Interviewer: The target is a DUF1127 domain-containing protein from Hyphomicrobiales: MRDYALHRAEASEATGSLALLWTVIRNWRARRAVARLDALDDFLLHDIGVTRTEVRWAAGLPLTVNAALELEEQATRRRRRGQ

The starting nanobody, numbered sequentially along its chain, is: EVQLLESGGGLVQPGGSLRLSCAASGRISIILKMAWFRQAPGKERELVSEITIFGRIKYADSVKGRFTISRDNSKNTLYLQMNSLKPEDTAVYYCNAKVLTLNDYGSYWGQGTLVTVSS

In silico complex, binder last:
Amino acid sequence: MRDYALHRAEASEATGSLALLWTVIRNWRARRAVARLDALDDFLLHDIGVTRTEVRWAAGLPLTVNAALELEEQATRRRRRGQ
Amino acid sequence: EVQLLESGGGLVQPGGSLRLSCAASGRISIILKMAWFRQAPGKERELVSEITIFGRIKYADSVKGRFTISRDNSKNTLYLQMNSLKPEDTAVYYCNAKVLTLNDYGSYWGQGTLVTVSS
């Protein structure tokens, strides 16, 4: 039903508990997807702009955050520093 | 599995502009990289531009300064803003995505959208 691509933030009948549940599920899926990046070789990780250290760090983040977004932000900060 | 749908092609005069879109759908865990390629009649397919999930962008020399690639992660959509178009830009433009699905890593292609630049 609701996913990130859909929403206009409707006046939903959903309770705070339902919103929290969907947030946890989304964050769990994001963390699992980030963890799968550790299986890629170093060349591919470099090609997409992250390090293995960053991937492993993000894969351990709590379900209160979106690990994929945190990984993107961290990799962007590192690249800006290394300009 | 994963489907890419390009749109935005058409006929335009030299010096004009077009914006291409590529919407990705299907069983996607992560889109690692998205790219635009083009193929003119009788020529090999060439990379136009690419963008990774983490913001690295590359352009072919022939389009630098004229084309801008971008993405909207909330919509899994890739864009290519093409300005100052030249007849040499006439080609079928293809979207490519390197995707981590639930089961596998894969590279997927769209069907292409025709861009014609002529008087």

Designer: Every structure and every verdict on binding here is computed, not measured.

Interviewer: Does G55R+R56L strengthen the nanobody's predicted binding?

Designer: Yes, greatly. The start has no reliable pose, but now Arg55 in CDR2 forms a salt bridge with target Glu72, while Leu56 grazes target Asp47, Gly49 and Arg79. Moving the positive charge plausibly brings it to an acid and away from Arg79. This design becomes the reference, the best so far, on which the next substitutions are made.

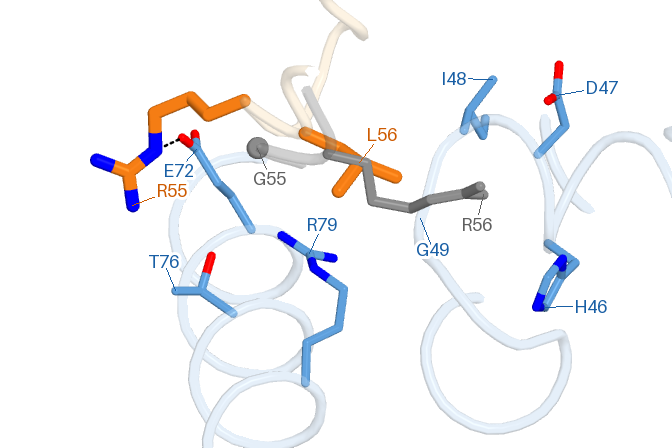
G55R+R56L near target Asp47, Glu72 and Arg79, with old side chains gray, new ones orange and target residues blue. These views use one predicted model apiece and draw its polar contacts as dashes; the description keeps to bonds found in a majority of the models.

Interviewer: Is the binder improved by T52L+F54Y?

Designer: It appears not; predicted binding worsens sharply, with no dependable pose. In the reference's CDR2, Thr52 hydrogen-bonds to the backbone of target Ile48, and Phe54 nestles among target Leu37, Ile48, Val50, Leu71 and Glu72. Leucine cannot make that bond, and tyrosine brings a hydroxyl into mostly oily surroundings. Either could hurt.

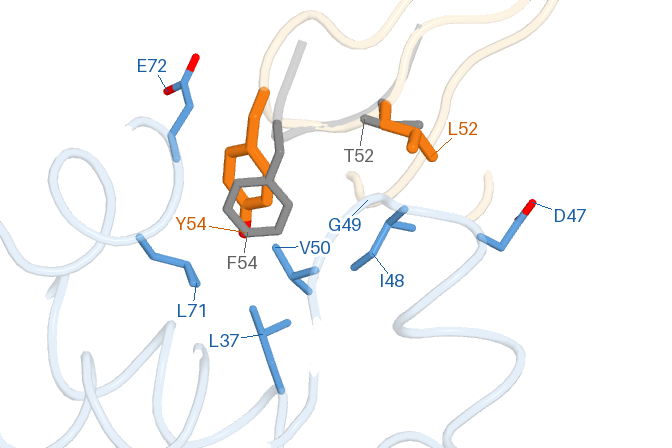
T52L+F54Y overlaid on the earlier pose, near target Ile48, Val50 and Leu71.

Interviewer: Which way does predicted affinity move with L32E+L56V+L100Q?

Designer: Steeply downward, and the pose becomes uncertain. Leu32 in CDR1 had covered target Leu40 and Ile48, where glutamate's charge is probably unwelcome. Leu100 in CDR3 had leaned on target Arg36, and Leu56 made only light contacts.

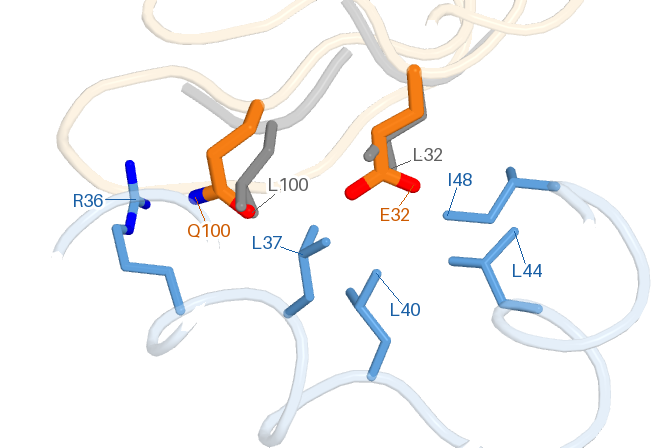
L32E+L100Q overlaid on the earlier pose, near target Arg36, Leu40 and Ile48.

Interviewer: Where does F54I+R55I stand against the reference?

Designer: Far behind in predicted binding, without a credible pose. The binder gives up both its aromatic ring in the hydrophobic pocket and its salt bridge to target Glu72. Isoleucine supplies neither a flat face nor a charge.

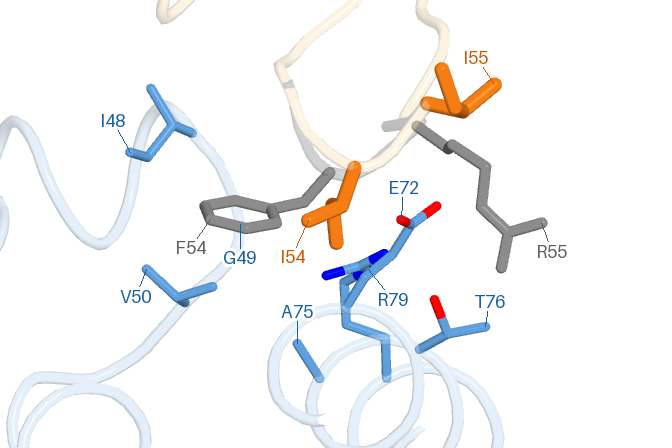
F54I+R55I overlaid on the earlier pose, near target Ile48, Val50 and Glu72.

Interviewer: Does Y105T+S107D improve affinity?

Designer: Yes, predicted affinity improves, making this the reference. Tyr105 in CDR3 had rested on target Leu44, whereas Thr105 only brushes Leu40 and Leu44. However, binder Lys98 now reaches Leu44 and binder Leu100 reaches Leu40, so the loop may settle differently. Position 107 has no lasting contact before or after.

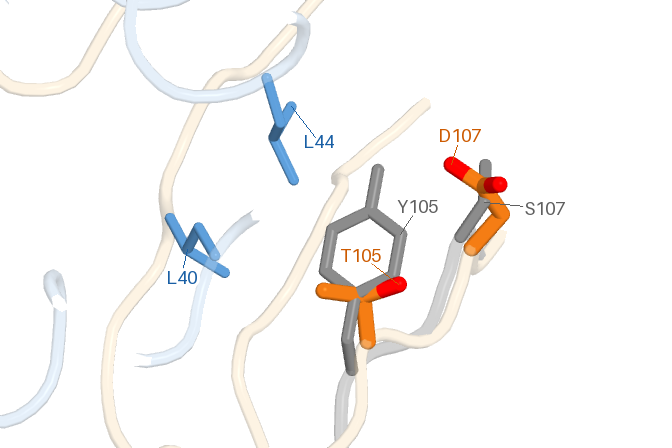
Y105T+S107D with target Leu40 and Leu44.

Interviewer: Is S29T+I30W an upgrade?

Designer: No, a predicted downgrade. In CDR1, Trp30 extends isoleucine's contact with target Ala33 to Val34, Leu37 and Ala68. But Thr29 lacks Ser29's hydrogen bond to target Arg36, and binder Leu100 leaves target Leu40. Those losses may outweigh the added packing.

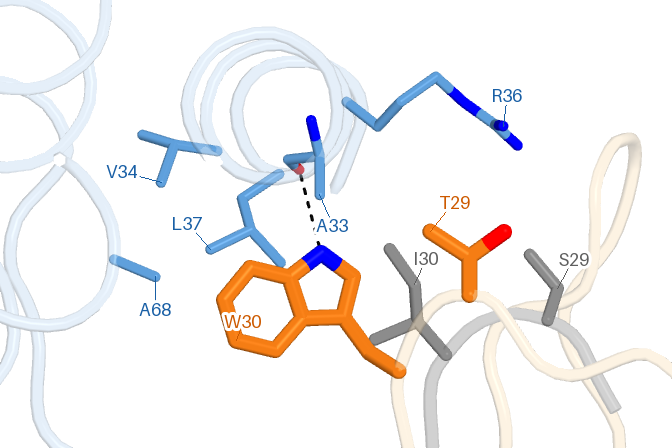
S29T+I30W near target Ala33, Arg36 and Leu37.

Interviewer: Does R55G+L56R+N103D strengthen binding?

Designer: No, predicted binding gets much weaker, and no trustworthy pose remains. This restores the starting CDR2, removing the salt bridge to target Glu72 and putting arginine back where leucine sat near target Arg79. That seems a likelier cause than changing binder Asn103, which had no persistent contact.

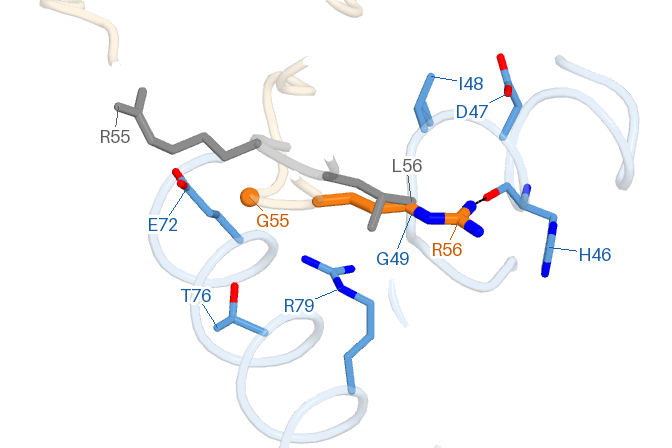
R55G+L56R near target Asp47, Glu72 and Arg79.

Interviewer: Is the binder improved by I53F+K58L?

Designer: It appears not; modelled binding is far worse. In CDR2, Phe53 trades a faint contact with target Ile48 for one with Leu37, and Leu58 loses lysine's light touch on target Asp47. Binder Ile30 gains target Leu37 while binder Leu100 loses Leu40. These small changes hardly explain the drop, though losing a positive charge near Asp47 may contribute.

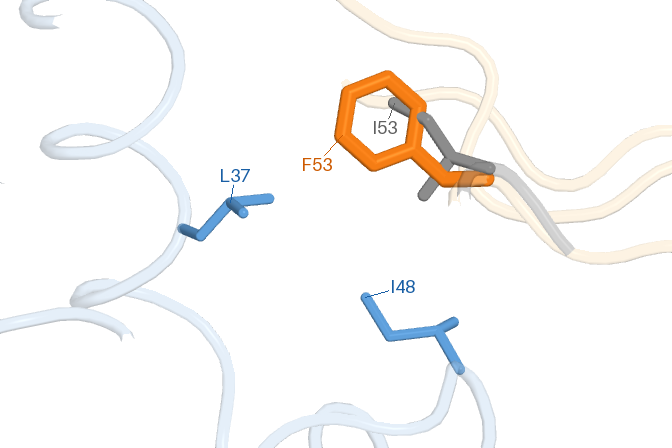
I53F with target Leu37 and Ile48.

Interviewer: Which direction does affinity take with F54I+L100W?

Designer: Sharply downward in the prediction, with no convincing pose. The binder keeps Arg55 this time, but that is not enough. Isoleucine may fill Phe54's pocket poorly, or tryptophan may crowd the spot where Leu100 met target Arg36 and Leu40.

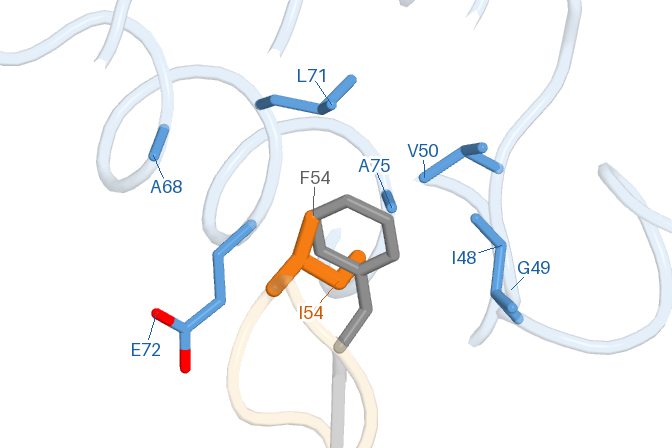
F54I near target Ile48, Val50 and Leu71.

Interviewer: How does T52S+L56S compare with the reference?

Designer: It is predicted to fall far behind. Ser52 keeps threonine's packing and hydrogen bond with target Ile48. Ser56 still skims target Ile48 and Arg79 but no longer Asp47 or Gly49, and binder Leu100 slips off target Leu40. Both serines offer less nonpolar surface, which may matter more than the contacts suggest.

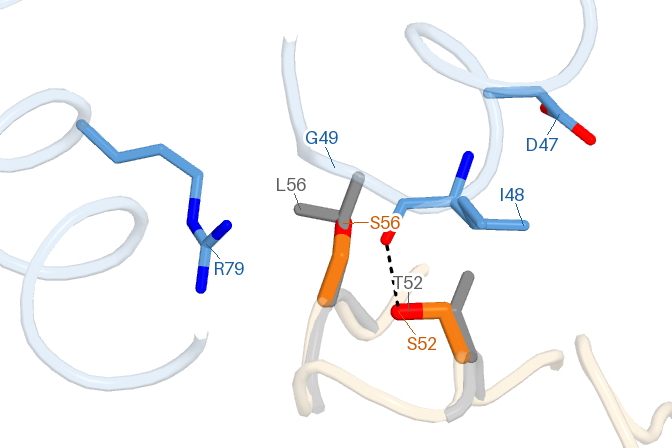
T52S+L56S near target Asp47, Ile48 and Arg79.

Interviewer: Does F54L+L56I+T105L raise affinity?

Designer: No, predicted affinity drops heavily and the pose is unresolved. Binder Leu56 and Thr105 had only glancing contacts, so I suspect the loss of Phe54 most. Leucine is hydrophobic too, but may not span the pocket from target Ile48 to Leu71.

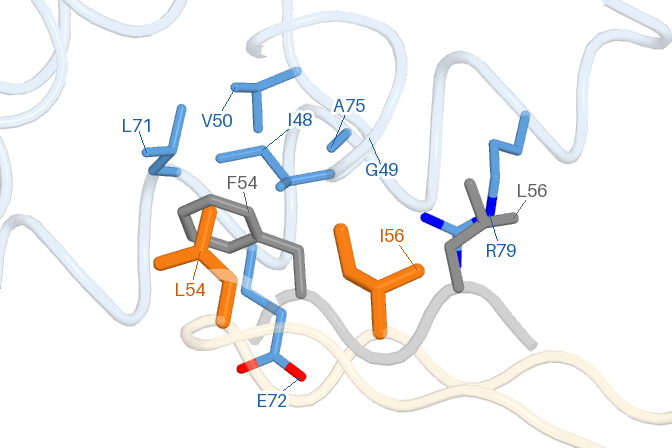
F54L+L56I near target Ile48, Leu71 and Arg79.

Interviewer: Is F54L+L56R an upgrade?

Designer: No, a large predicted downgrade, with no settled pose. The binder loses its pocket-filling ring, and Arg56 could be repelled by target Arg79. Both substitutions have appeared in other poor designs, but neither alone.

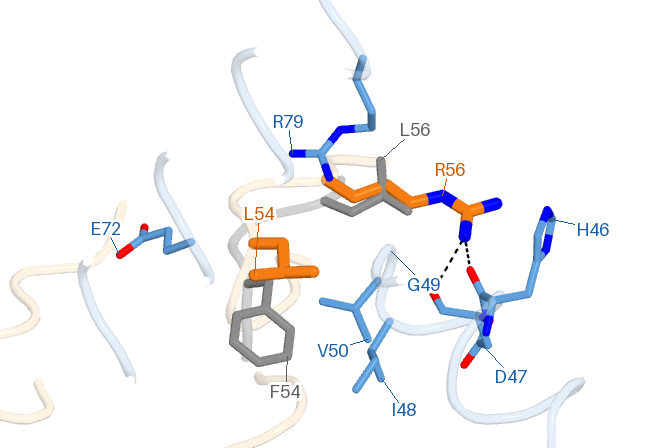
F54L+L56R near target Ile48, Val50 and Arg79.

Interviewer: Does I30W+I53S+N103D strengthen binding?

Designer: Yes, in the prediction, and this becomes the reference. Trp30 again spreads across target Ala33, Val34, Leu37 and Ala68. Ser53 grazes target Glu72 where isoleucine grazed Ile48, and Asp103 just reaches target Arg36. Binder Arg55 adds a salt bridge to target Glu73 and a hydrogen bond to Thr76.

Binder Leu32 shifts from target Leu40 to Leu37, which Phe54 releases, and binder Ser29 loses its bond to Arg36. That bond is therefore dispensable here. Tryptophan's value may depend on its neighbours, perhaps on the room left by the smaller Ser53.

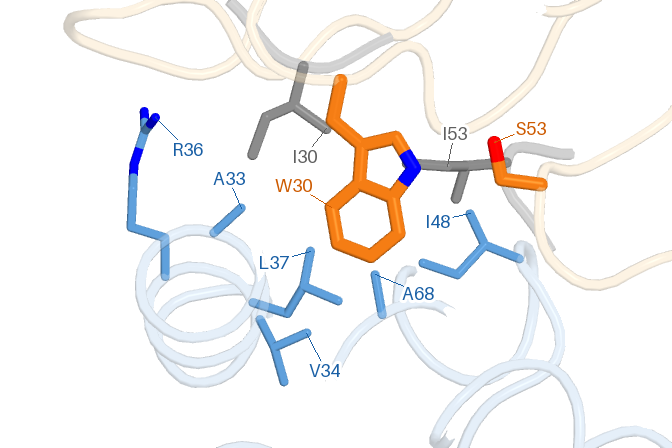
I30W+I53S near target Ala33, Val34, Leu37 and Ala68.

Interviewer: Is the binder improved by F54Y+K98L+D103Q?

Designer: It appears not; predicted binding worsens greatly. Tyr54 keeps the pocket contacts and adds target Gly49, Leu98 still meets target Leu44, and Gln103 still brushes target Arg36. Yet binder Arg55 loses its packing on target Glu72 and its bonds to Glu73 and Thr76. The added hydroxyl may nudge CDR2, though the two lost charges could also matter.

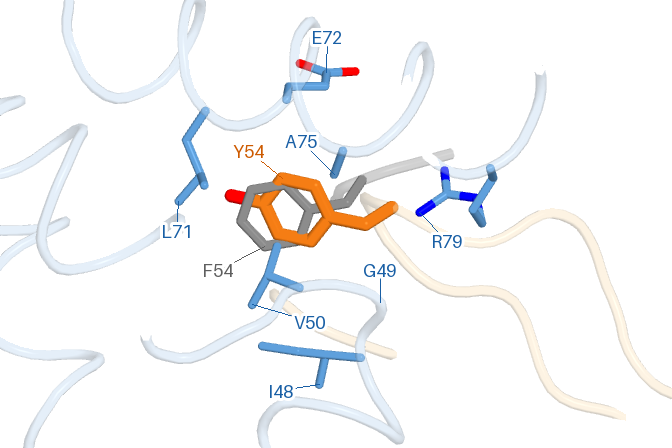
F54Y near target Ile48, Gly49 and Glu72.

Interviewer: Which way does affinity go with W30L+R55L?

Designer: Far downward, as modelled. Leu30 holds none of tryptophan's contacts. Leu55 still lies against target Glu72 but cannot form arginine's salt bridges or its hydrogen bond to Thr76. Binder Phe54 takes target Leu37 back from Leu32, apparently little compensation for two weakened anchors.

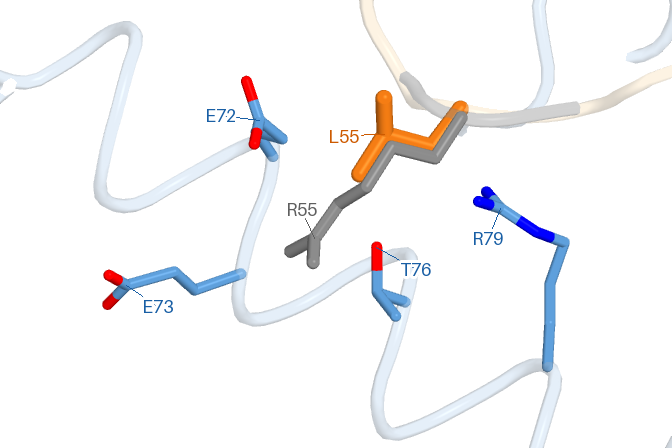
R55L near target Glu72, Glu73 and Thr76.

Interviewer: Where does F54E+D104Q rank against the reference?

Designer: Far behind in the prediction, with no reliable pose. Glutamate would put a negative charge among target Ile48, Val50 and Leu71, next to the like-charged Glu72. That looks costlier than replacing Asp104 in CDR3, which only skimmed target Arg36.

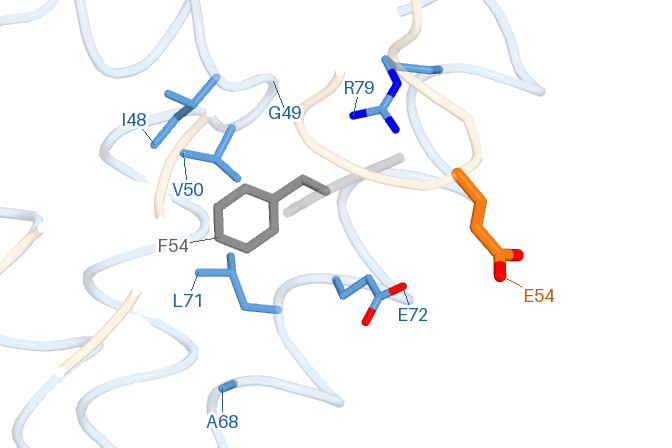
F54E overlaid on the earlier pose, near target Val50, Leu71 and Glu72.

Interviewer: Does S53Y+F54L+L56I improve affinity?

Designer: No, expected affinity drops steeply, and the binder shifts. Tyr53 moves onto target Ile48 and Ile56 onto Arg79, but Leu54 contacts only Gly49 and Glu72, abandoning the pocket's hydrophobic residues. Binder Arg55 loses its packing on target Glu72 and its bonds to Glu73 and Thr76. New hydrogen bonds from binder Ser29 and the Leu102 backbone to target Arg36 do not appear to compensate.

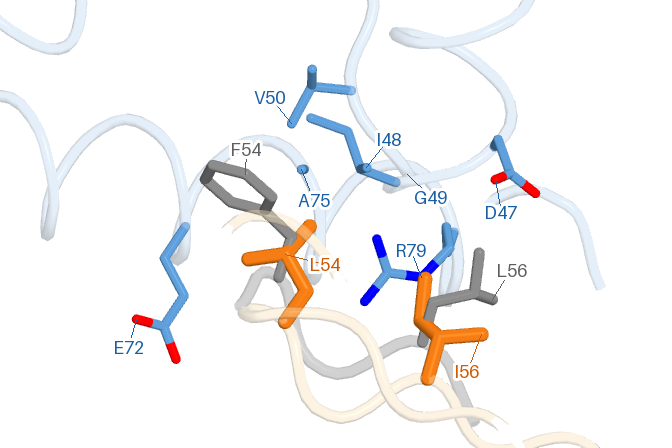
F54L+L56I near target Gly49, Glu72 and Arg79.

Interviewer: Is F54D+L102K an upgrade?

Designer: No, a severe predicted downgrade that leaves the pose undetermined. Aspartate is short and charged, ill suited to Phe54's oily pocket. Lysine replaces a CDR3 leucine that brushed target Arg36, so repulsion could add to the damage.

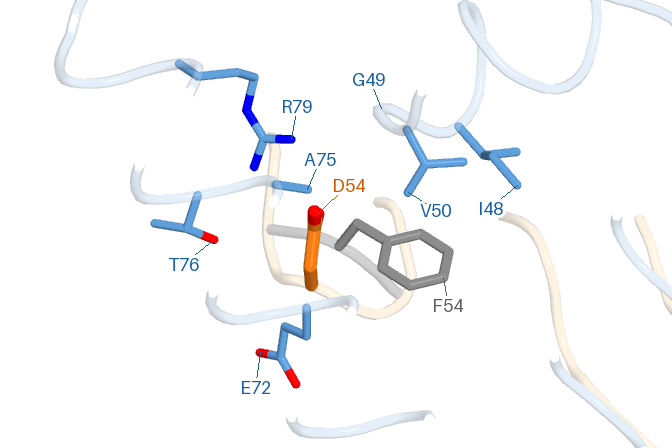
F54D overlaid on the earlier pose, near target Ile48, Val50 and Glu72.

Interviewer: Does K33A+T105Y strengthen binding?

Designer: Yes, it strengthens predicted binding and becomes the reference. Ala33 in CDR1 gives up lysine's salt bridge to target Asp47 and only grazes Ile48. But binder Lys58 and Lys98 both now pair with Asp47, and Lys58 also hydrogen-bonds to its backbone, perhaps because Lys33 has made way. Tyr105 covers target Leu40 and Leu44, where threonine covered only Leu40. The earlier gain from Y105T+S107D may thus have come from Asp107, or depended on context.

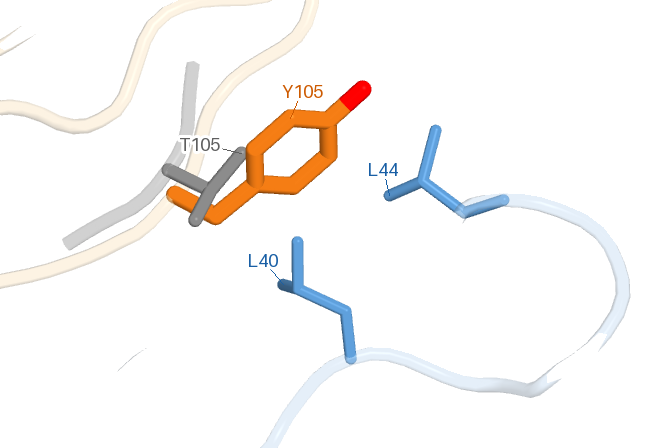
T105Y with target Leu40 and Leu44.

Interviewer: Which design is best overall?

Designer: That last one, predicted to bind far better than the start, with a confidently modelled interface. It carries I30W+K33A+I53S+G55R+R56L+N103D+S107D, with Tyr105 restored: EVQLLESGGGLVQPGGSLRLSCAASGRISWILAMAWFRQAPGKERELVSEITSFRLIKYADSVKGRFTISRDNSKNTLYLQMNSLKPEDTAVYYCNAKVLTLDDYGDYWGQGTLVTVSS

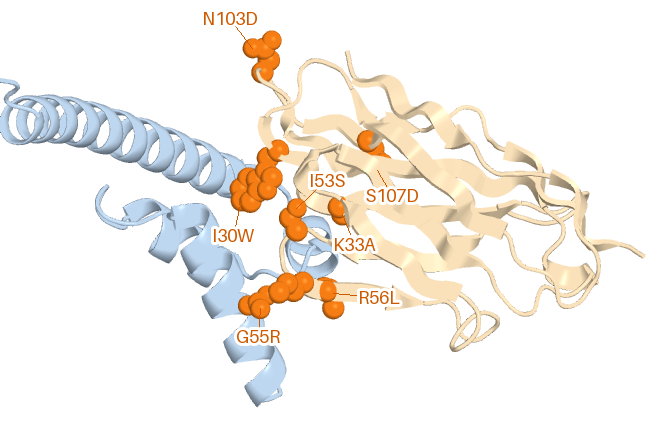
The final complex, with the target pale blue, the binder pale orange and side chains that differ from the start as orange spheres.

Interviewer: What does this target want from a binder?

Designer: The predictions favor hydrophobic anchors bordered by well-placed positive charges. In CDR2, Phe54 fills the pocket at target Ile48, Val50 and Leu71, and Arg55 engages target Glu72, Glu73 and Thr76. Beside them, Thr52 bonds to the backbone of target Ile48, and Leu56 rests against Arg79.

In CDR1, Trp30, accompanied by a small Ser53 in CDR2, covers target Ala33, Val34, Leu37 and Ala68, while Leu32 covers Leu37 and Ile48. In CDR3, Tyr105 lies over target Leu40 and Leu44, and Leu100 against Arg36. Binder Lys58 and Lys98 share target Asp47.

The predictions argue against replacing binder Phe54, whether with an aliphatic residue, an acid or even tyrosine. They also disfavor removing the charge at 55, putting arginine at 56, adding bulk at 53 or placing an acid at 32. Every substitution came with others, so these preferences for single positions remain inferences.